The target was the ribonuclease VapC from an unclassified Nocardioides.

Target sequence: MKLYVDTSAVVKLIADEAESEALRDYLNGFDPGRIFSSELLVTEVRRAAMRNEIEQSLATEVLESISLFEMSSPLLQHAGLLPDPTLRGLDAIHLATALRHGAEVLVCYDSRLRTAAERQGLVTTAPA

Starting nanobody (VHH), numbered sequentially along the chain: EVQLVESGGGLVQAGGSLRLSCVASGITLFPGRQAWYRQPPGNERDWVATIEIIRTSYADSVKGRFTVSRDNAKNTLYLQMNSLEPEDTATYYCWDKHRDIWGQGTLVTVSS

Folding the sequences together gives this model.
């Protein structure tokens, strides 16, 4: 099973929140090569770590545990053309990456991104 | 002051179970990397289990019998040891990678 993880999920792996333990236990059930995301995650997670006063070495560790795909020009075009008008640009990049690289499940806690993904036929989960 | 303190060791018969605890003070264990090591009498310290941000991993000799876990609210690392064998006799240590600190250890003795 290929799992796409977005920023809302990955931040819970380094910032202690109510869902953090459940999320970690869920992800631990899959081989490391089955968990992927966009290179956009690098910027988002490092900025989130800074805002939450989390050491950058921990952001580095979590990013190294996830397979990251480049934001090619065709991917960015696809993201911009996604049909949901409420979908923000960064979320559209996450969704396009998930779709383009064959995600079977989107792990995400943002309701707008989950709704958009489900409309595209993608299964979503937010372990808690 | 930063400390790791192990507890839960003791004497147990082969086939029995124990749960070790490692309580951290002065640092937060989540989300970092911690491990359990053990030192059999007269031998070198051997790796047992690691808990990382996502994964857990185990030495072949304990896989399926031991489980590492962490309770973030209690700032405590655990090692659940089932189906204990005399070869599991050792002093067990917890280790935090981020700060490179060790606990003082807890002795586990498994009798035949």
């Amino acid at each position: 099973m290929k799992l796409y993880v977005d920023t809302s999920a990955v931040v819970k792996l380094i910032a202690d929140e109510a869902e953090s333990e459940a999320l970690r236990d869920y992800l631990n059930g899959f081989d490391p090569g089955r968990i992927f995301s966009s290179e956009l995650l690098v910027t988002e997670v490092r900025r989130a770590a800074m805002r939450n006063e989390i050491e950058q070495s921990l952001a580095t560790e979590v990013l190294e545990s996830i397979s990251l795909f480049e934001m090619s020009s065709p991917l960015l075009q696809h993201a911009g053309l996604l049909p949901d008008p409420t979908l923000r640009g960064l979320d559209a990049i996450h969704l396009a990456t998930a779709l383009r690289h064959g995600a079977e499940v989107l792990v995400c806690y943002d309701s707008r991104l989950r709704t958009a993904a489900e409309r595209q036929g993608l299964v979503t989960t937010a372990p808690a | 002051e930063v400390q790791l303190v192990e507890s839960g060791g003791g004497l147990v018969q082969a086939g029995g179970s124990l749960r070790l605890s490692c309580v951290a003070s002065g640092i937060t264990l989540f989300p970092g990397r911690q491990a359990w090591y053990r030192q059999p009498p007269g031998n070198e310290r051997d790796w047992v289990a690691t808990i990382e941000i996502i994964r857990t991993s185990y030495a072949d000799s304990v896989k399926g019998r031991f489980t590492v876990s962490r309770d973030n609210a209690k700032n405590t690392l655990y090692l659940q040891m089932n189906s204990l064998e005399p070869e599991d006799t050792a002093t067990y240590y917890c280790w935090d990678k981020h700060r490179d600190i060790w606990g003082q250890g807890t002795l586990v003795t498994v009798s035949s």

All structures and binding changes described here were predicted by computation, not observed in experiments.

In the first step, the variant changing the binder's isoleucine 53 to asparagine was predicted to bind far worse than the starting design. In CDR2, Ile53 had rested against the target's Leu13, Glu61 and Val62, whereas the variant could not be placed reliably. A polar amide was probably a poor match for this largely nonpolar patch.

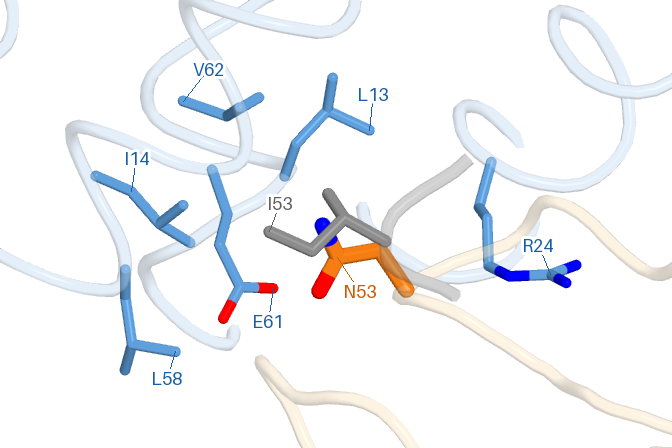
Isoleucine 53 to asparagine, overlaid on the earlier pose near target Leu13, Glu61 and Val62, with the old side chain gray, the new one orange and target residues blue. Only one of the repeated predictions is pictured each time, with dashes for its possible hydrogen bonds; the text follows the consensus of the predictions, so the two can differ.

With phenylalanine 30 to glycine in CDR1, the binder's predicted engagement with the target faded sharply. The ring had lain against the target's Leu13, Ile14, Ala15, Asp16 and Ser20, where a helix runs into a loop. No dependable pose remained, presumably because glycine left that surface uncovered.

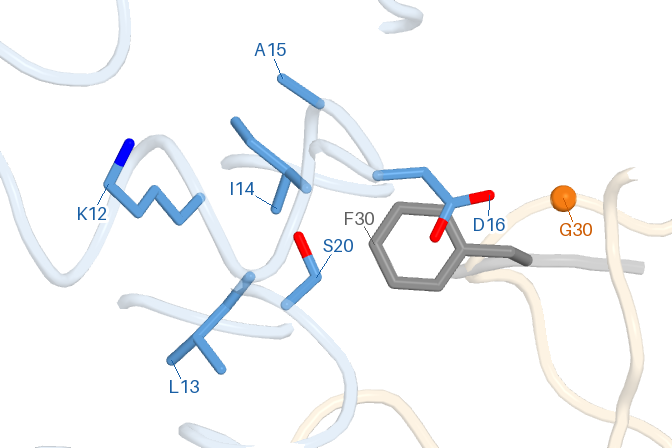
Phenylalanine 30 to glycine, near target Leu13, Ile14, Ala15, Asp16 and Ser20.

Isoleucine 54 to valine, in CDR2, was unfavorable for predicted binding. Ile54 had touched the target's helical Leu13 and Leu27, and the variant's placement was uncertain. Valine is similar but one carbon shorter, so reach seemed to matter here.

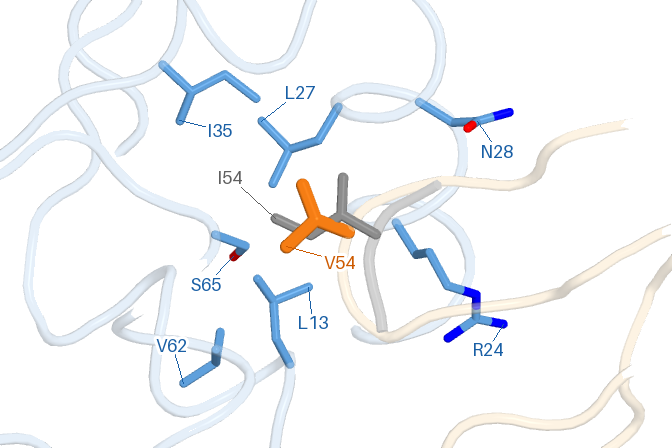
Isoleucine 54 to valine, near target Leu13 and Leu27.

Given isoleucine 54 to asparagine, modelled binding dropped steeply, again without a trustworthy pose. Burying an amide against the same target leucines would likely cost it its hydrogen bonds to water and offer little in return.

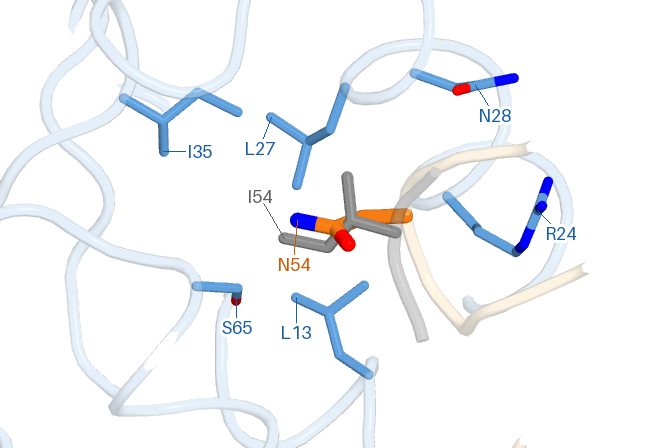
Isoleucine 54 to asparagine, overlaid on the earlier pose near target Leu13 and Leu27.

Basically, phenylalanine 30 to isoleucine pushed predicted binding downward. The ring's contacts along target Leu13 to Asp16 and Ser20 gave way to an unresolved arrangement. Hydrophobicity alone was apparently insufficient, perhaps because a branched chain could not cover the site as a flat ring did.

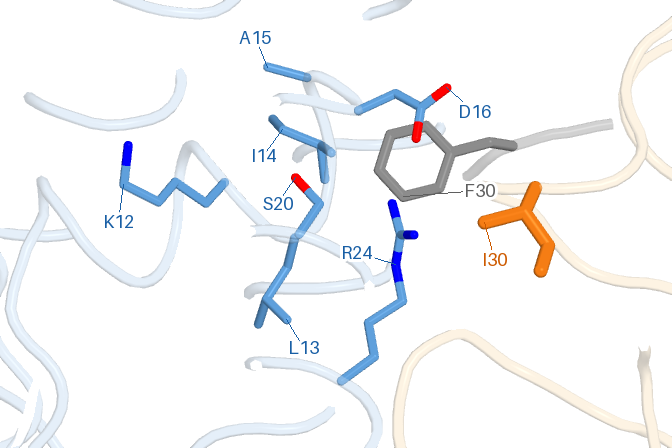
Phenylalanine 30 to isoleucine, near target Leu13, Ile14, Ala15, Asp16 and Ser20.

The arginine 55 to tryptophan variant was predicted to bind the target better. In CDR2, Arg55 had touched only the target's Pro32. Trp55 kept that contact, spread onto Asn28, Ile35 and Ser65, and hydrogen-bonded to the backbone of the target's own Phe30. The indole probably suited this site by combining a broad face with a hydrogen-bond donor. In the binder's framework, Asn72 gained a backbone hydrogen bond to target Glu21, although Asp71 also came near that like charge. This variant became the current lead.

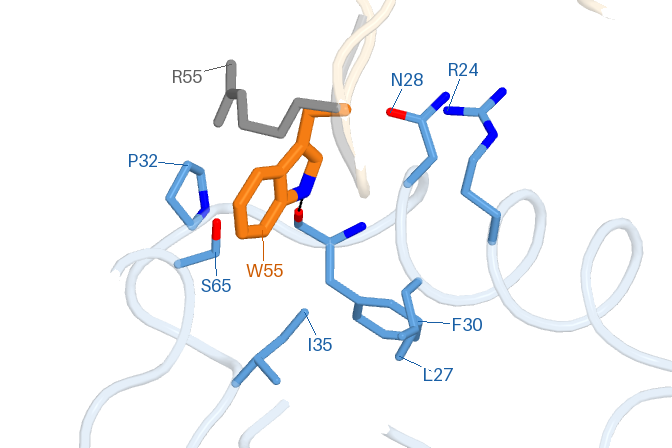
Arginine 55 to tryptophan, near target Asn28, Phe30, Pro32, Ile35 and Ser65.

On the Trp55 lead, changing the binder's phenylalanine 30 to histidine greatly weakened predicted engagement. No reliable pose was found. Histidine kept a flat ring, but a smaller, more polar one that presumably suited the target's Leu13, Ile14 and Ala15 less well.

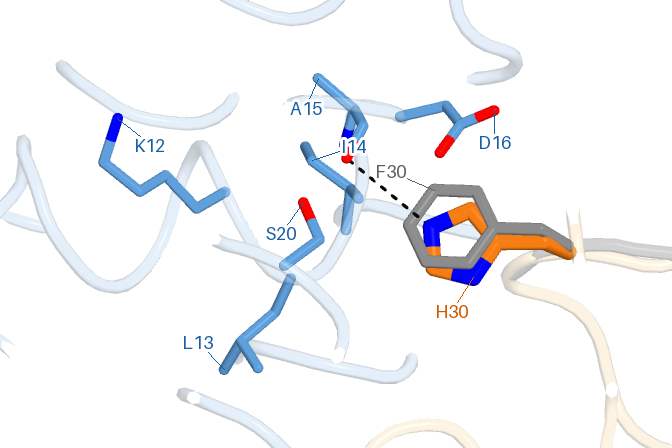
Phenylalanine 30 to histidine, near target Leu13, Ile14, Ala15 and Asp16.

Phenylalanine 30 to tryptophan was strongly unfavorable for computed binding, and the complex was poorly defined. The larger ring may not have fitted beside target Leu13 to Asp16. Together, the substitutions here suggested a site matched to phenylalanine in both size and character.

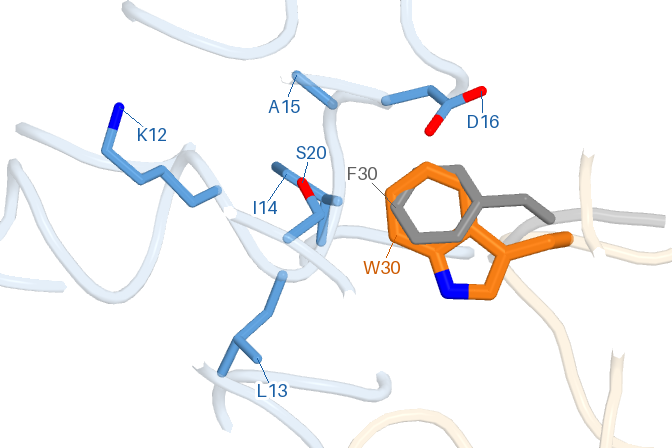
Phenylalanine 30 to tryptophan, near target Leu13, Ile14, Asp16 and Ser20.

With isoleucine 53 to tryptophan, predicted binding fell a long way. In the current lead, Ile53 sat against the target's helical Glu61 and Val62, but the variant had no credible placement. A bulky indole probably could not be accommodated there.

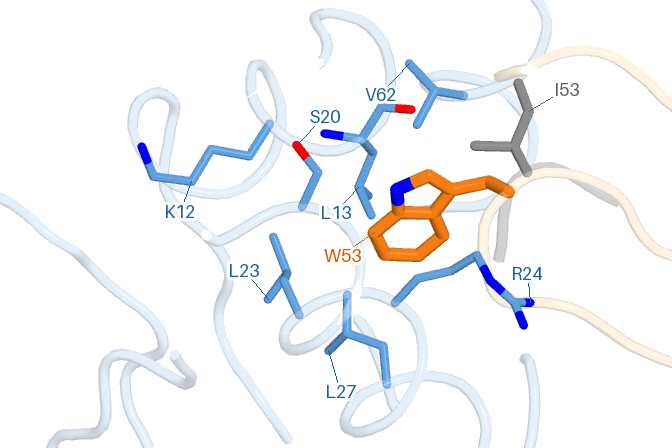
Isoleucine 53 to tryptophan, overlaid on the earlier pose near target Leu13, Arg24 and Val62.

Isoleucine 54 to tyrosine likewise drove modelled binding far downward. Besides touching target Leu13 and Leu27, the lead's Ile54 made a backbone hydrogen bond to Arg24. The variant's pose was uncertain, and a long ring with a polar tip seemed ill suited to the space by those leucines.

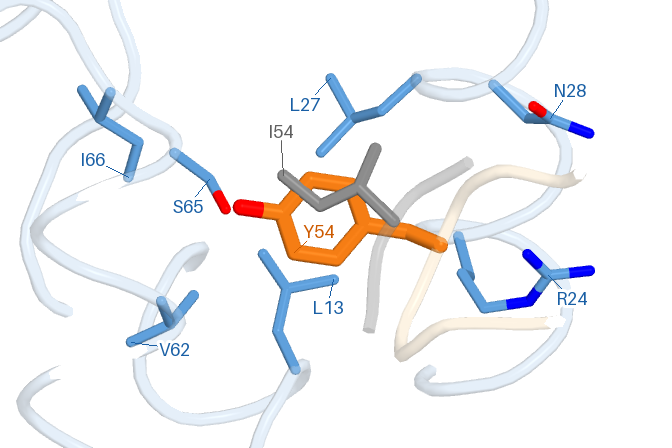
Isoleucine 54 to tyrosine, overlaid on the earlier pose near target Leu13, Arg24 and Leu27.

The isoleucine 53 to threonine variant was expected to bind worse than the current lead. Thr53 still touched target Val62 but no longer reached Glu61. Threonine kept isoleucine's branching, which may have preserved part of the fit, but offered less nonpolar surface.

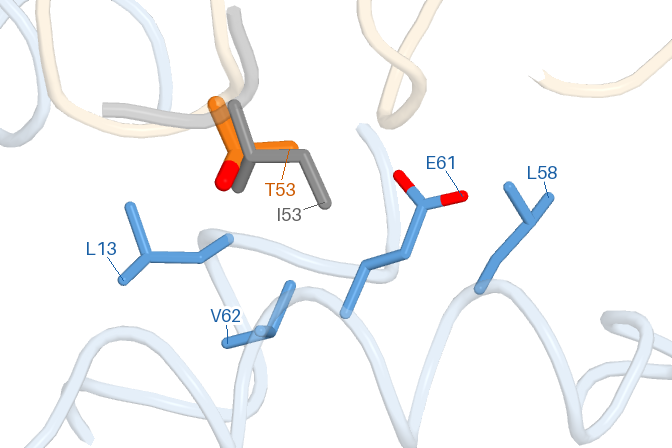
Isoleucine 53 to threonine, near target Glu61 and Val62.

With glycine 32 to arginine in CDR1, predicted engagement intensified greatly. Gly32 had only grazed the target's Leu58. Arg32 lay against that leucine and formed a salt bridge with target Glu55, while His98 in the binder's CDR3 lost its hydrogen bond to the same glutamate. The exchange likely paid off because arginine offered both a long aliphatic stem for the leucine and a positive tip for the acid. The design carrying Arg32 and Trp55 became the current lead.

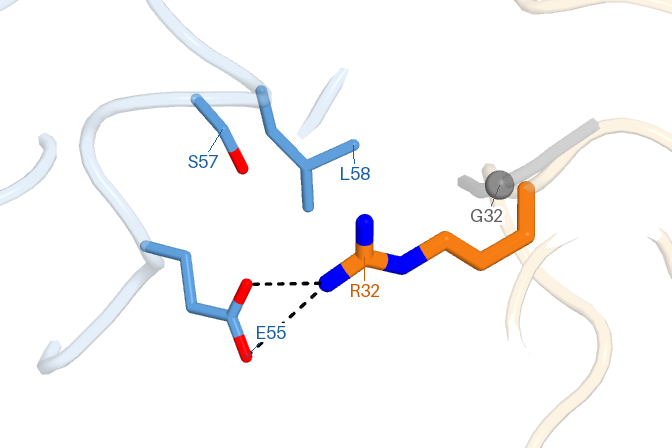
Glycine 32 to arginine, near target Glu55, Ser57 and Leu58.

Tryptophan 55 to leucine was highly unfavorable for predicted binding relative to the new lead. Leu55 kept contact with target Pro32 but lost Asn28, Ile35, Ser65 and the hydrogen bond to the target's Phe30 backbone. The loop appeared to resettle: binder Glu52, Ile53 and Leu55 made backbone hydrogen bonds to target Arg24, and Ile53 touched Leu13. These gains evidently did not make up for the indole.

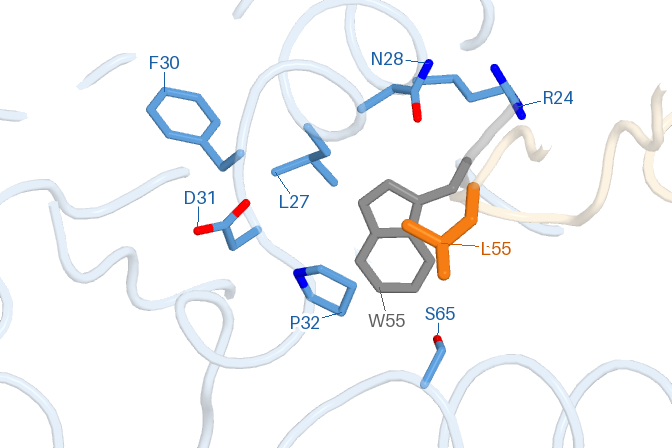
Tryptophan 55 to leucine, near target Arg24, Asn28, Phe30, Pro32 and Ser65.

Given arginine 33 to threonine in CDR1, computed binding stayed about level. Arg33 had no consistent target contact, and Thr33 merely brushed target Glu61. The position seemed to contribute little either way, and the substitution was not carried forward.

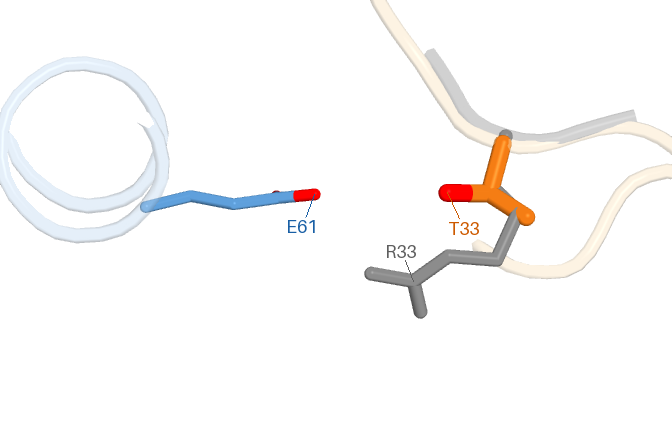
Arginine 33 to threonine, near target Glu61.

Isoleucine 53 to tryptophan, now made on the lead containing Arg32, again sent predicted binding sharply downward. The contacts with target Glu61 and Val62 were replaced by no well-defined pose. The added salt bridge apparently could not offset excess bulk here.

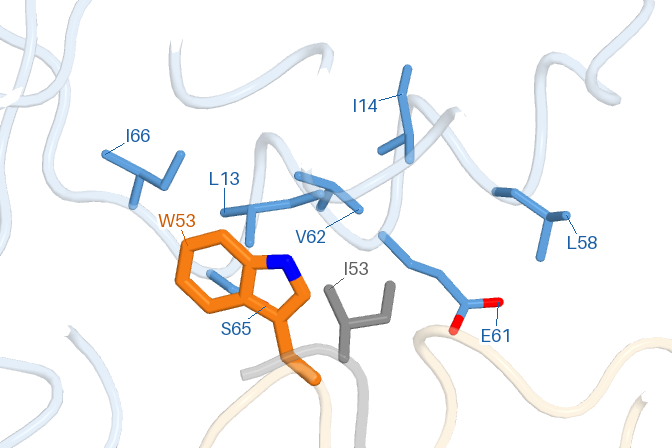
Isoleucine 53 to tryptophan, near target Leu58, Glu61, Val62 and Ser65.

The isoleucine 54 to serine variant was predicted to bind much worse. In this lead, Ile54 reached target Ile35 as well as Leu13 and Leu27, and kept its backbone hydrogen bond to Arg24. The variant could not be positioned with confidence, and small, polar serine probably left that hydrophobic cluster unfilled.

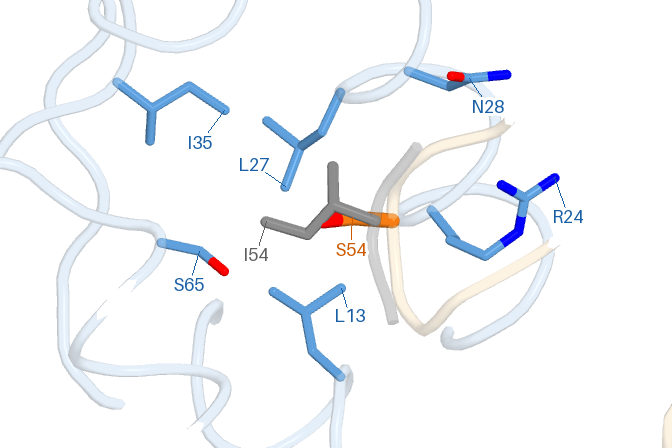
Isoleucine 54 to serine, overlaid on the earlier pose near target Leu13, Leu27 and Ile35.

With isoleucine 51 to glutamine in CDR2, modelled engagement faded greatly. Both side chains touched target Arg24, so the local contact did not explain the result. Elsewhere, binder Thr56 lost a hydrogen bond to target Asn28, Asn72 traded its backbone hydrogen bond to target Glu21 for a side-chain one, and Asp71 moved away from that glutamate. Ile51 may therefore have helped hold CDR2 in position.

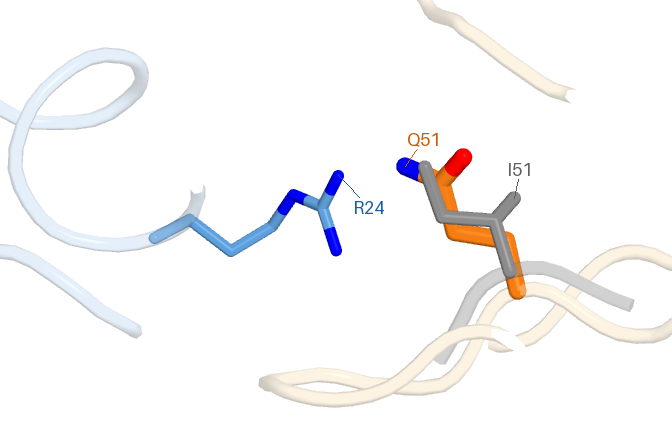
Isoleucine 51 to glutamine, near target Arg24.

Proline 31 to tyrosine, in CDR1, was very unfavorable for predicted binding. Pro31 had nestled against the target's Ile14 and Leu58, and the variant gave no reliable complex. Tyrosine added bulk and removed proline's backbone constraint, either of which could have disturbed the loop.

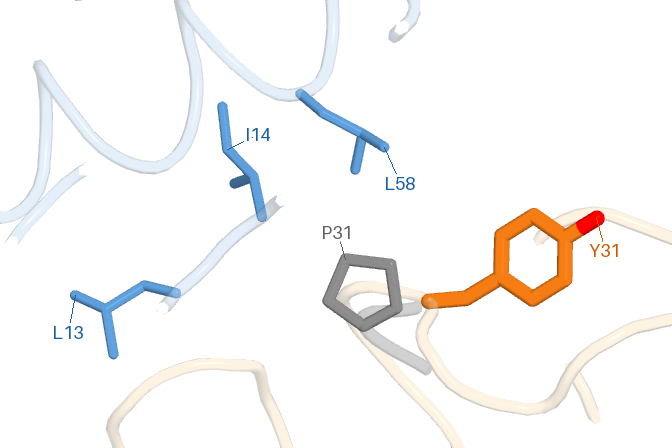
Proline 31 to tyrosine, overlaid on the earlier pose near target Leu13, Ile14 and Leu58.

Given proline 31 to arginine, expected binding dropped steeply. Arg31 still touched target Ile14 and Leu58 and added a hydrogen bond to the Ile14 backbone. However, the binder's neighboring Phe30 lost contact with target Leu13, Ile14 and Ser20. This suggested that compact, rigid proline helped seat that ring, a role worth more than the new hydrogen bond.

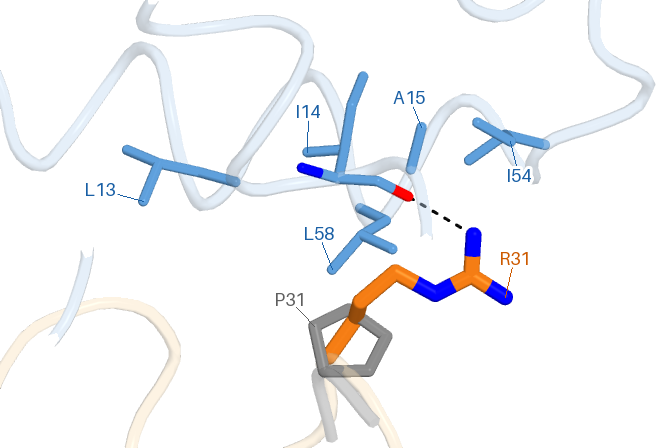
Proline 31 to arginine, near target Leu13, Ile14, Ala15 and Leu58.

The best design overall carried arginine 55 to tryptophan and glycine 32 to arginine. It had a confidently modelled interface and was predicted to bind far better than the starting nanobody.

Final sequence: EVQLVESGGGLVQAGGSLRLSCVASGITLFPRRQAWYRQPPGNERDWVATIEIIWTSYADSVKGRFTVSRDNAKNTLYLQMNSLEPEDTATYYCWDKHRDIWGQGTLVTVSS

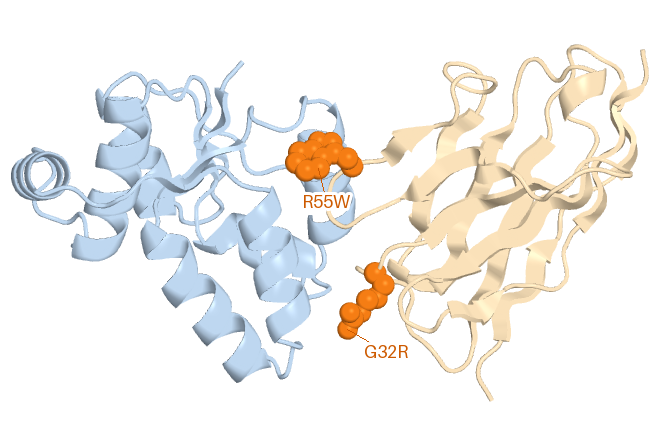
The final complex, with the target pale blue, the binder pale orange and the side chains that differ from the start as orange spheres.

The predictions favored a binder that covered the target's nonpolar patches with closely fitted side chains from CDR1 and CDR2. In CDR1, this meant phenylalanine at 30 against target Leu13 to Asp16 and Ser20, proline at 31 against Ile14 and Leu58, and a long, positive side chain at 32 to span Leu58 and pair with Glu55. In CDR2, it meant isoleucine at 51 by target Arg24, at 53 by Glu61 and Val62, and at 54 by Leu13, Leu27 and Ile35. Position 55 did best with tryptophan, which covered the surface around target Pro32 and hydrogen-bonded to the target backbone. Binder Thr56 added hydrogen bonds to target Asn28, though it was never varied.

The predictions disfavored shrinking, enlarging or adding polarity to binder positions 30, 53 and 54, as well as glutamine at 51, leucine at 55 and large replacements for Pro31. The computed gains came from enlarging the interface at lightly engaged positions while leaving the well-fitted hydrophobic residues intact.